# Designing a nanobody against a staphylococcal phage head-tail adapter

This site on a Staphylococcus phage head-tail adapter protein mixes exposed hydrophobic side chains with charged residues and open loop backbone. A binder has to cover the greasy surfaces without leaving nearby polar groups cut off from both water and partners.

Target sequence: MAYHFNNKIKIVERVSSGPMPDSYKEKLIAKPWSDIKTIRGNEFIGSGLTASEIPVRFIIRYREGITASQRIKWKDLDFYIESVQNDNGLNRTLTIYAKAYK

Starting nanobody (VHH): EVQLVESGGGLVQPGGSLTLSCAASGFTSSIVLMAWYRQAPGKKRELVAGVLLGVFTNYMDSVKGRFTISRDNAKNSVYLQMNSLRAEDTAVYYCAASVWGNLNKLYWGQGTLVTVSS

This is the structural model for those sequences.
């Protein structure tokens, strides 16, 4: 399988930063290199008619500590993570299923 | 008011080049998709090229290697560089855009005519 890990991304986690409700800051978890894939062609236009979120997959080298509670930042875009897959269970790559949001 | 304004169409000989431009204005939400469509007489409008999230490009098969889409986020503009033009590229070319929060709506420009003829 040929991946191109040529995009630097940030994986972050929201943590409480004070006693006030909604007082959060971001903790940096990792800055891995990633291959990045999305839906192409007519699927975006048709499939996006009812949603404001765009599915994107990030493929990185295997590492521990990446969870669905975390978020991804790339090129001024923000993504929440839906799931993290250890590809074929081999500890070689993770596929992170995410959605871009505004 | 939301506007997409195309320019750069015209008459060109086969094998020639044109650059189409589209300037977007009046959008209150961030543009997530900018694309070029074309419609030849008697045919349905078809996607020529698109750029999604400012980074993912897609092209119809017949224009791959000849056309290049690019986006200038600072100017809210999209461009289509058309090289090695053929008679079958003759069409009205339309700029289209979609925004966050309303992904089921495409905004359209008025179109610019490209004629490839001897």
């Amino acid at each position: 399988m040929a991946y191109h890990f040529n995009n630097k991304i940030k994986i972050v986690e929201r943590v409480s930063s004070g006693p006030m409700p909604d007082s959060y800051k971001e903790k940096l978890i990792a800055k891995p290199w990633s291959d990045i894939k999305t839906i192409r062609g007519n699927e975006f236009i048709g499939s996006g008619l009812t949603a404001s979120e765009i599915p994107v997959r990030f493929i990185i080298r295997y590492r521990e500590g990446i969870t669905a509670s975390q978020r991804i930042k790339w090129k001024d875009l923000d993504f929440y993570i839906e799931s993290v897959q250890n590809d074929n269970g081999l500890n070689r790559t993770l596929t992170i299923y995410a959605k871009a949001y505004k | 008011e939301v506007q997409l304004v195309e320019s750069g169409g015209g008459l060109v000989q086969p094998g020639g080049s044109l650059t189409l431009s589209c300037a977007a204005s009046g959008f209150t939400s961030s543009i997530v998709l900018m694309a070029w469509y074309r419609q030849a007489p008697g045919k349905k409008r078809e996607l020529v090229a698109g750029v999604l999230l400012g980074v993912f490009t897609n092209y119809m098969d017949s224009v791959k290697g000849r056309f290049t889409i690019s986006r200038d986020n600072a100017k809210n503009s999209v461009y289509l560089q058309m090289n090695s033009l053929r008679a079958e590229d003759t069409a009205v070319y339309y700029c289209a855009a979609s925004v966050w929060g309303n992904l089921n709506k495409l905004y359209w420009g008025q179109g610019t005519l490209v004629t490839v003829s001897s």

All structures and binding changes here are computational predictions, not observations. Numbering is sequential along each chain, and residues are the binder's unless marked as the target's.

At the start, L33, L52, L103 and L106 gather around target F44 and I45 on a helix. V55 and F56 meet target W74, while W100 lies against target A100, Y101 and K102. Each design modifies the reference, the best sequence so far, and its substitutions carry forward only if it ranks better.

## V to A at position 32, S to K at position 98, L to P at position 103

The design ranks better and becomes the reference. In CDR1, the smaller A32 trades target I54 for F44. In CDR3, K98 also reaches target F44, while P103 leaves target F44 and A51 for T50. Proline may steady the loop, but no substitution can take sole credit.

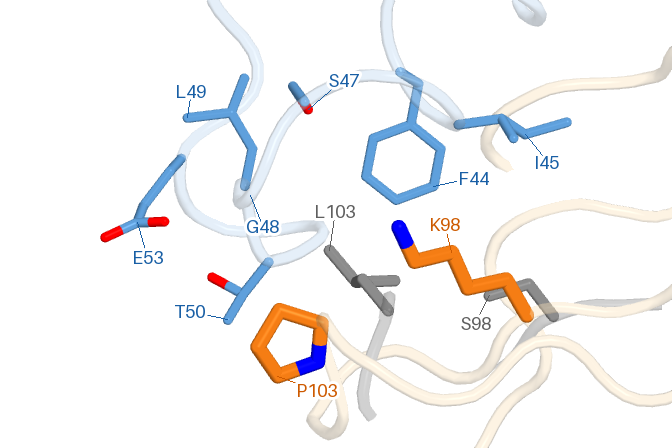
L to P at position 103 and S to K at position 98 (old gray, new orange) near target F44 and T50 (blue). The close-ups each come from a single predicted structure, whose polar contacts are dashed; the text counts only contacts that most of the models share.

## L to I at position 53, L to Y at position 106

The predicted effect is strongly negative. In the reference, L53 in CDR2 rests on target I54 and L106 in CDR3 grazes target I45. Altered branching or added bulk may fit poorly, but the model finds no reliable pose to show it.

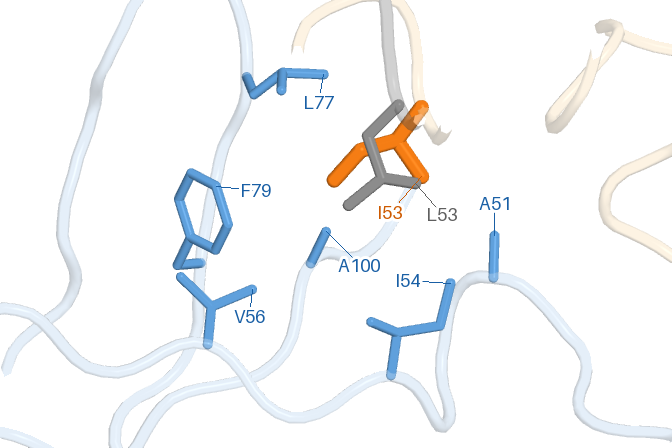
L to I at position 53, near target I54 and L77.

## N to G at position 58, K to S at position 98

Computed binding is essentially unchanged. G58 gives up a faint CDR2 contact with target R40 and G41, and S98 only brushes target F44 and I45. Neither old side chain seems essential, though new P103 contacts with target F44 and L49 may compensate.

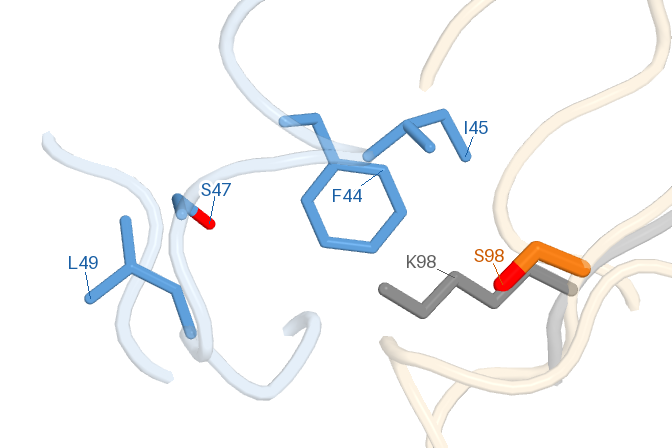
K to S at position 98, near target F44 and I45.

## A to V at position 32, K to S at position 98, W to F at position 100

This design ranks worse and cannot be placed confidently. The reference's W100 lies against target A51, A100, Y101 and K102, with a backbone hydrogen bond to the first. Phenylalanine may underfill that space, although both other substitutions alter residues touching target F44.

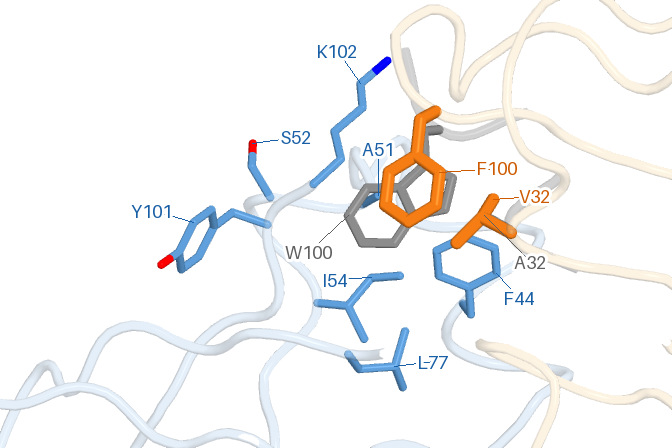
W to F at position 100 and A to V at position 32, near target F44, A51 and Y101.

## T to D at position 28, W to F at position 100, L to M at position 106

Computed binding goes down sharply, and no dependable pose emerges. T28 has no stable contact in the reference and L106 only skims target I45, so the well-packed tryptophan is the likeliest costly loss.

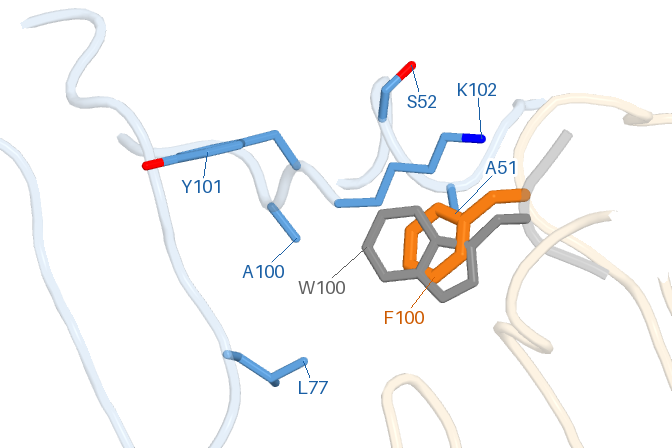
W to F at position 100, near target A51, Y101 and K102.

## N to E at position 58

The predicted effect is positive, and E58 joins the reference. Where asparagine hardly reaches, glutamate lies along target R40 and hydrogen-bonds to the backbone of target G41. Its extra length and negative charge probably both suit this spot beside an arginine.

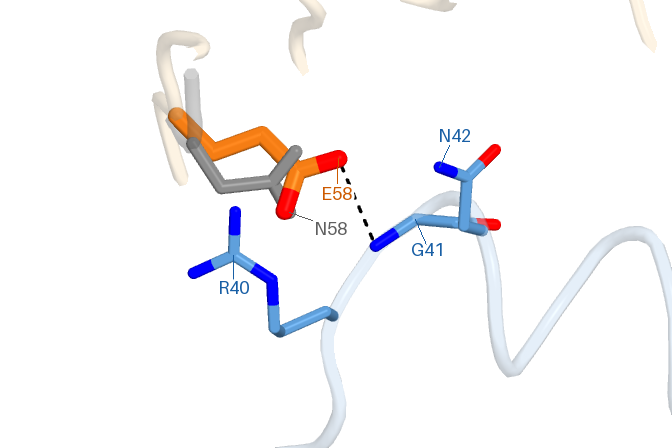
N to E at position 58, near target R40, G41 and N42.

## S to D at position 30, E to R at position 58, W to F at position 100

The design ranks far worse, with its placement unresolved. S30 only grazes target K102 in the reference. The likelier costs are a positive charge facing target R40 and the smaller ring at position 100.

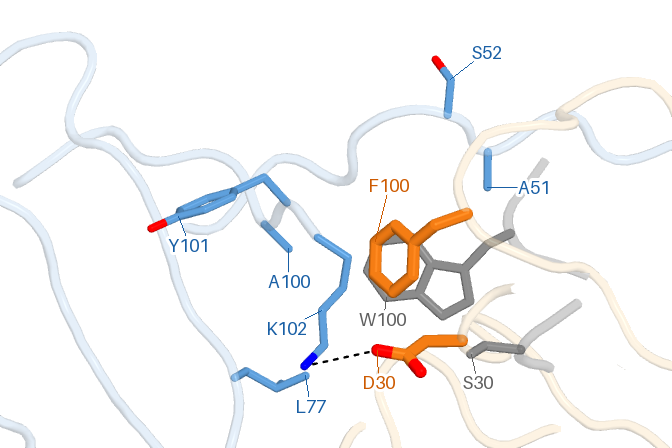
W to F at position 100 and S to D at position 30, near target Y101 and K102.

## F to W at position 56, W to F at position 100, P to T at position 103

Computed binding goes down. F100 loses target S52, Y101 and the backbone bond to target A51. T103 barely reaches target T50, whereas proline covers target G48 through T50. The larger W56 keeps target I36, T38 and W74 but loses V56. Thinner packing at any of these positions could contribute.

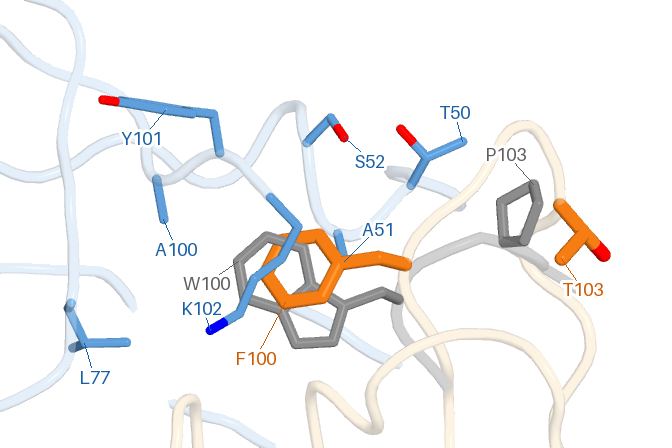
W to F at position 100 and P to T at position 103, near target T50, A51 and Y101.

## L to Y at position 53, V to W at position 55

The predicted effect is neutral. Y53 leaves target I54 for L77 and A100 and bonds to the target A51 backbone, while W55 adds a hydrogen bond to target D76. However, W100 loses its own bond to target A51, so gains and losses may cancel.

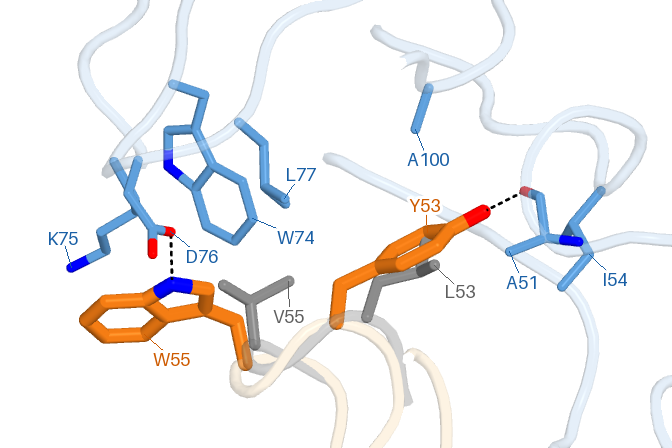
L to Y at position 53 and V to W at position 55, near target A51, D76 and L77.

## K to V at position 98

The ranking holds about level. Valine still packs against target F44 but loses lysine's hydrogen bond to that residue's backbone. Neither this bond nor the positive charge appears important.

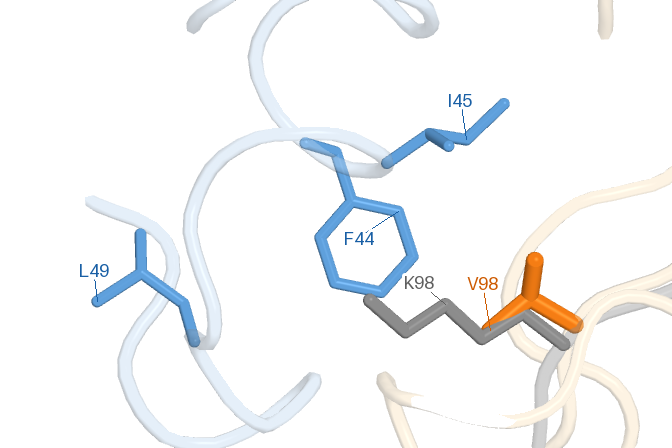
K to V at position 98, near target F44 and I45.

## L to T at position 33, E to D at position 58, W to M at position 100

The result ranks far worse. T33 keeps target F44 and I45, but the shorter D58 misses the target G41 backbone, and M100 retains only target A51. A flexible methionine seems a poor stand-in for a broad indole ring, though its cost is not isolated.

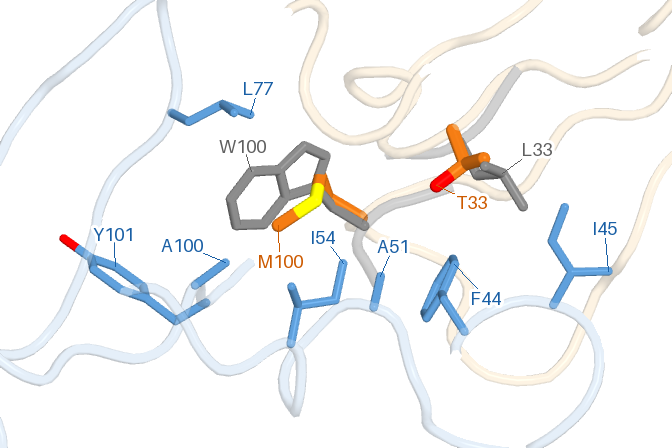
W to M at position 100 and L to T at position 33, near target F44 and A51, with the old binder laid onto the new pose.

## E to K at position 58

Computed binding goes down steeply. Lysine abandons target R40 and G41 for a hydrogen bond to the target I39 backbone, and the whole pose shifts. Repulsion from target R40 is a plausible cause.

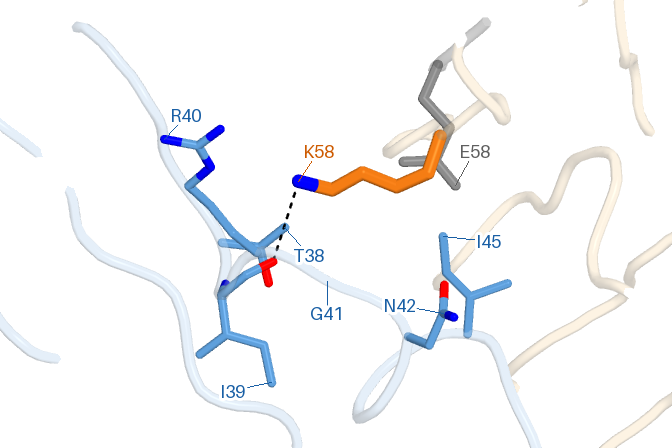
E to K at position 58, near target I39, R40 and G41.

## E to D at position 58, K to D at position 98, N to L at position 104

The predicted effect is large and negative. D58 keeps the bond to target G41 and even forms a salt bridge with target R40, so its contacts do not explain the drop. D98 loses target F44, and L104 merely brushes target G48 and L49. Since valine is tolerated at position 98, a carboxylate near the hydrophobic helix face may be the problem.

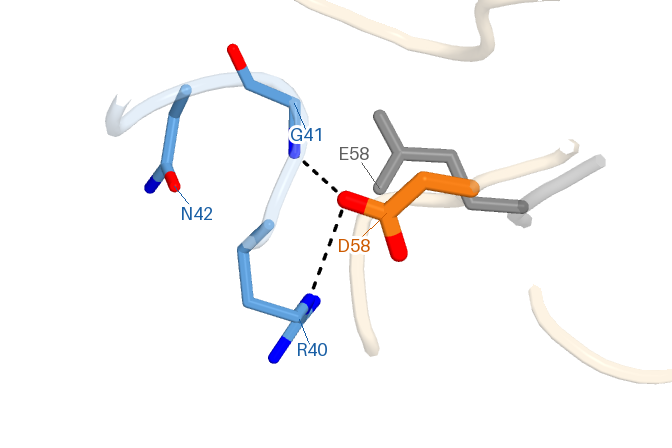
E to D at position 58, near target R40, G41 and N42.

## E to K at position 58, K to A at position 98, W to F at position 100

This combination ranks far worse and yields no trustworthy pose. K58 is damaging by itself and could account for the result. Smaller side chains against target F44 and Y101 may add to the cost.

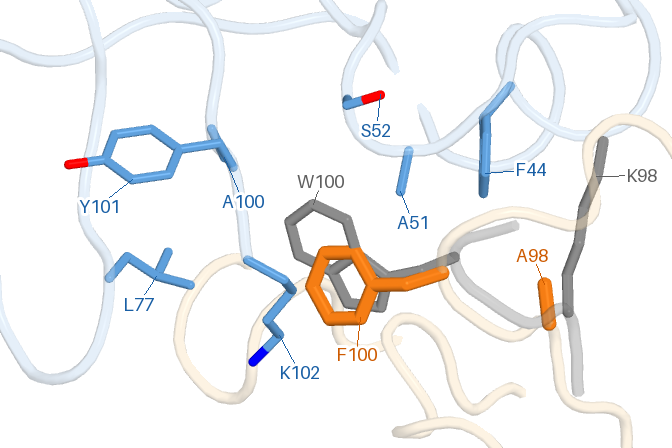
W to F at position 100 and K to A at position 98, near target F44 and Y101, with the variant laid onto the earlier pose.

## L to Y at position 33, N to Y at position 102

Computed binding goes up, and both tyrosines enter the reference. Y33 keeps leucine's contacts with target F44 and I45 and extends to target G41. Y102 meets target T50, where asparagine has no steady partner. Either ring, or both, may help by covering more surface.

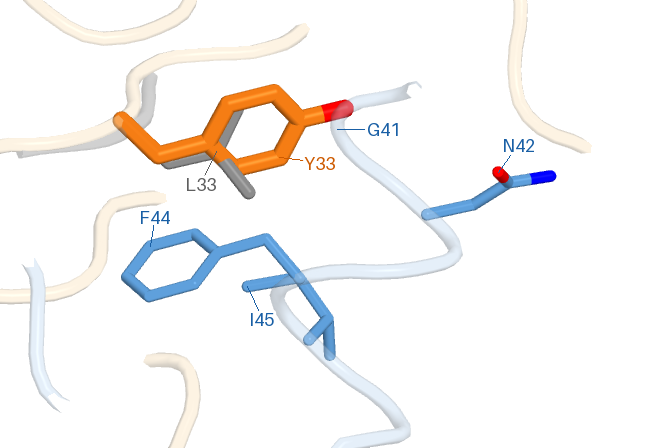
L to Y at position 33, near target G41, F44 and I45.

## V to W at position 55, K to S at position 98, N to G at position 104

The design ranks better and takes over as the reference. W55 retains target W74, K75 and L77 and adds a hydrogen bond to target D76, which valine's side chain cannot make. G104 bonds backbone to backbone with target L49, replacing asparagine's bond to target G48. These gains may outweigh S98's lighter touch on the helix and W100's lost bond to target A51. W55 also appears in a neutral design, so its own contribution is uncertain.

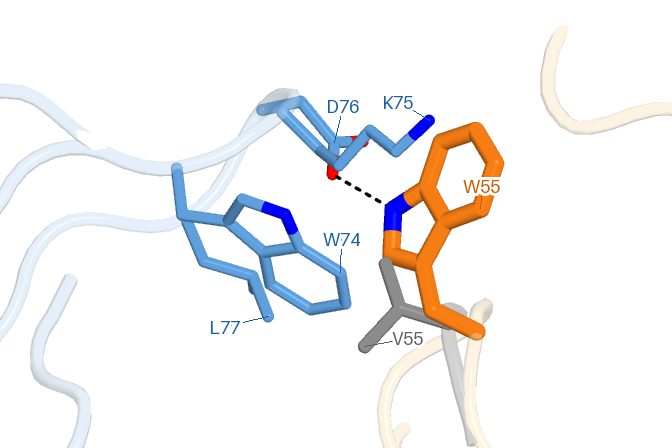
V to W at position 55, near target W74, K75, D76 and L77.

## W to V at position 55, E to K at position 58

The predicted effect is heavily negative, with no convincing pose. In this reference, E58 forms a salt bridge with target R40 and bonds to the backbone of target G41 and N42. Earlier references manage with V55, so the charge reversal probably matters more than losing the bond to target D76.

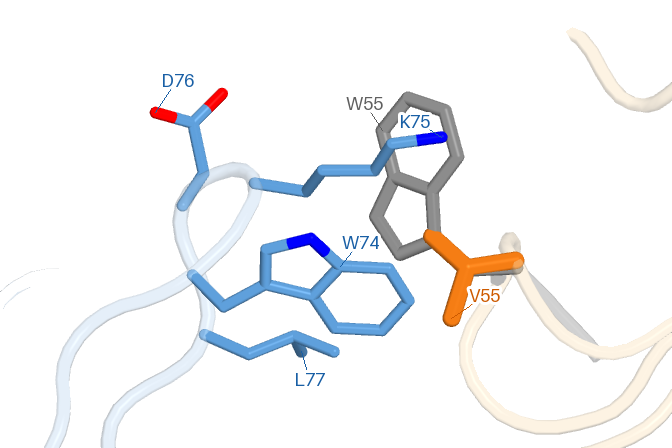
W to V at position 55, near target W74 and D76.

## A to V at position 32, W to F at position 100, K to Q at position 105

Computed binding goes down markedly. V32 sits more firmly on target F44 and A51, and Q105 just reaches target I45. F100, however, keeps only target A51, again suggesting that tryptophan's reach to the end of the target chain matters.

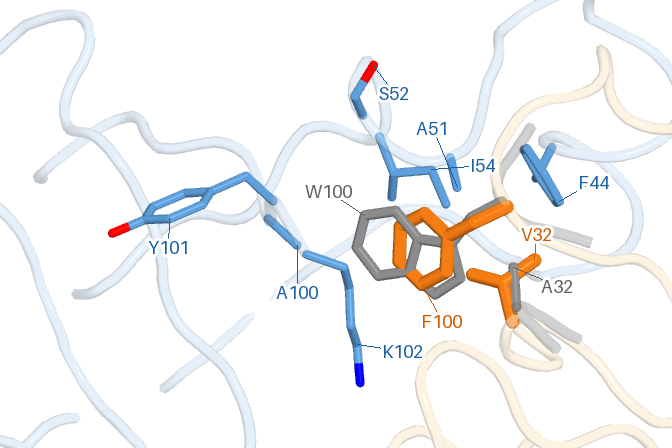
W to F at position 100 and A to V at position 32, near target F44, A51 and Y101.

## L to I at position 53, G to D at position 104, L to I at position 106

The design ranks far worse. I53 keeps target I54 and adds L77, and I106 stays on target I45. D104 swaps glycine's backbone bond for glancing contacts with target I45 through G48, and E58 loses its salt bridge. Aspartate may disrupt the close fit of the loops, but I53 appears in another steep loss and remains suspect.

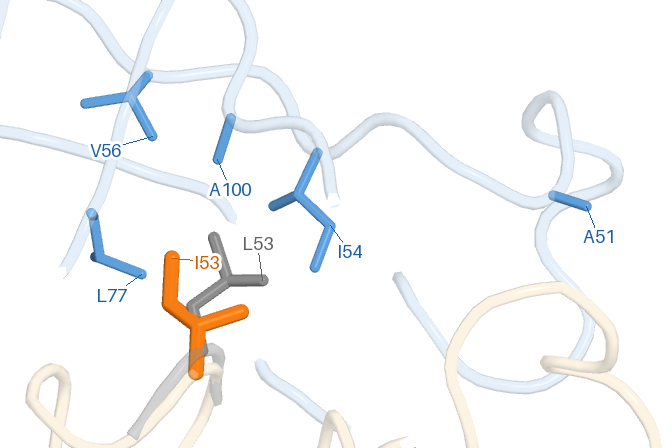
L to I at position 53, near target I54 and L77.

## What the target asks of a binder

The best design is the reference formed by adding W55, S98 and G104, which also carries A32, Y33, E58, Y102 and P103. Position 98 is back to its original serine. It ranks far better than the start, and its predicted interface is confident.

Final sequence: EVQLVESGGGLVQPGGSLTLSCAASGFTSSIAYMAWYRQAPGKKRELVAGVLLGWFTEYMDSVKGRFTISRDNAKNSVYLQMNSLRAEDTAVYYCAASVWGYPGKLYWGQGTLVTVSS

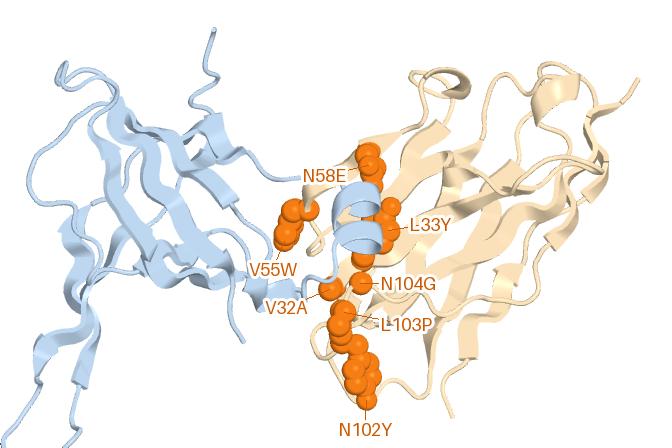
The final complex, target pale blue and binder pale orange, with side chains that differ from the start as orange spheres.

The predictions most clearly favor glutamate at position 58, facing target R40 and the backbone beside it. They also favor tryptophan at position 100, spanning target A51, S52 and A100 through K102. Every design replacing it ranks lower, although none changes it alone.

Around these, the favored design covers the target helix with aromatic or aliphatic side chains at positions 33, 52 and 106, and sets W55 and F56 against target W74. P103 and G104 follow the target loop from G48 to T50. Support for these choices comes from contacts and combined substitutions, so it is less direct. Position 98 accepts lysine, valine or serine.

The predictions argue against a positive charge at position 58 and a smaller side chain at position 100. More tentatively, they disfavor aspartate at position 98 or 104 and isoleucine at position 53.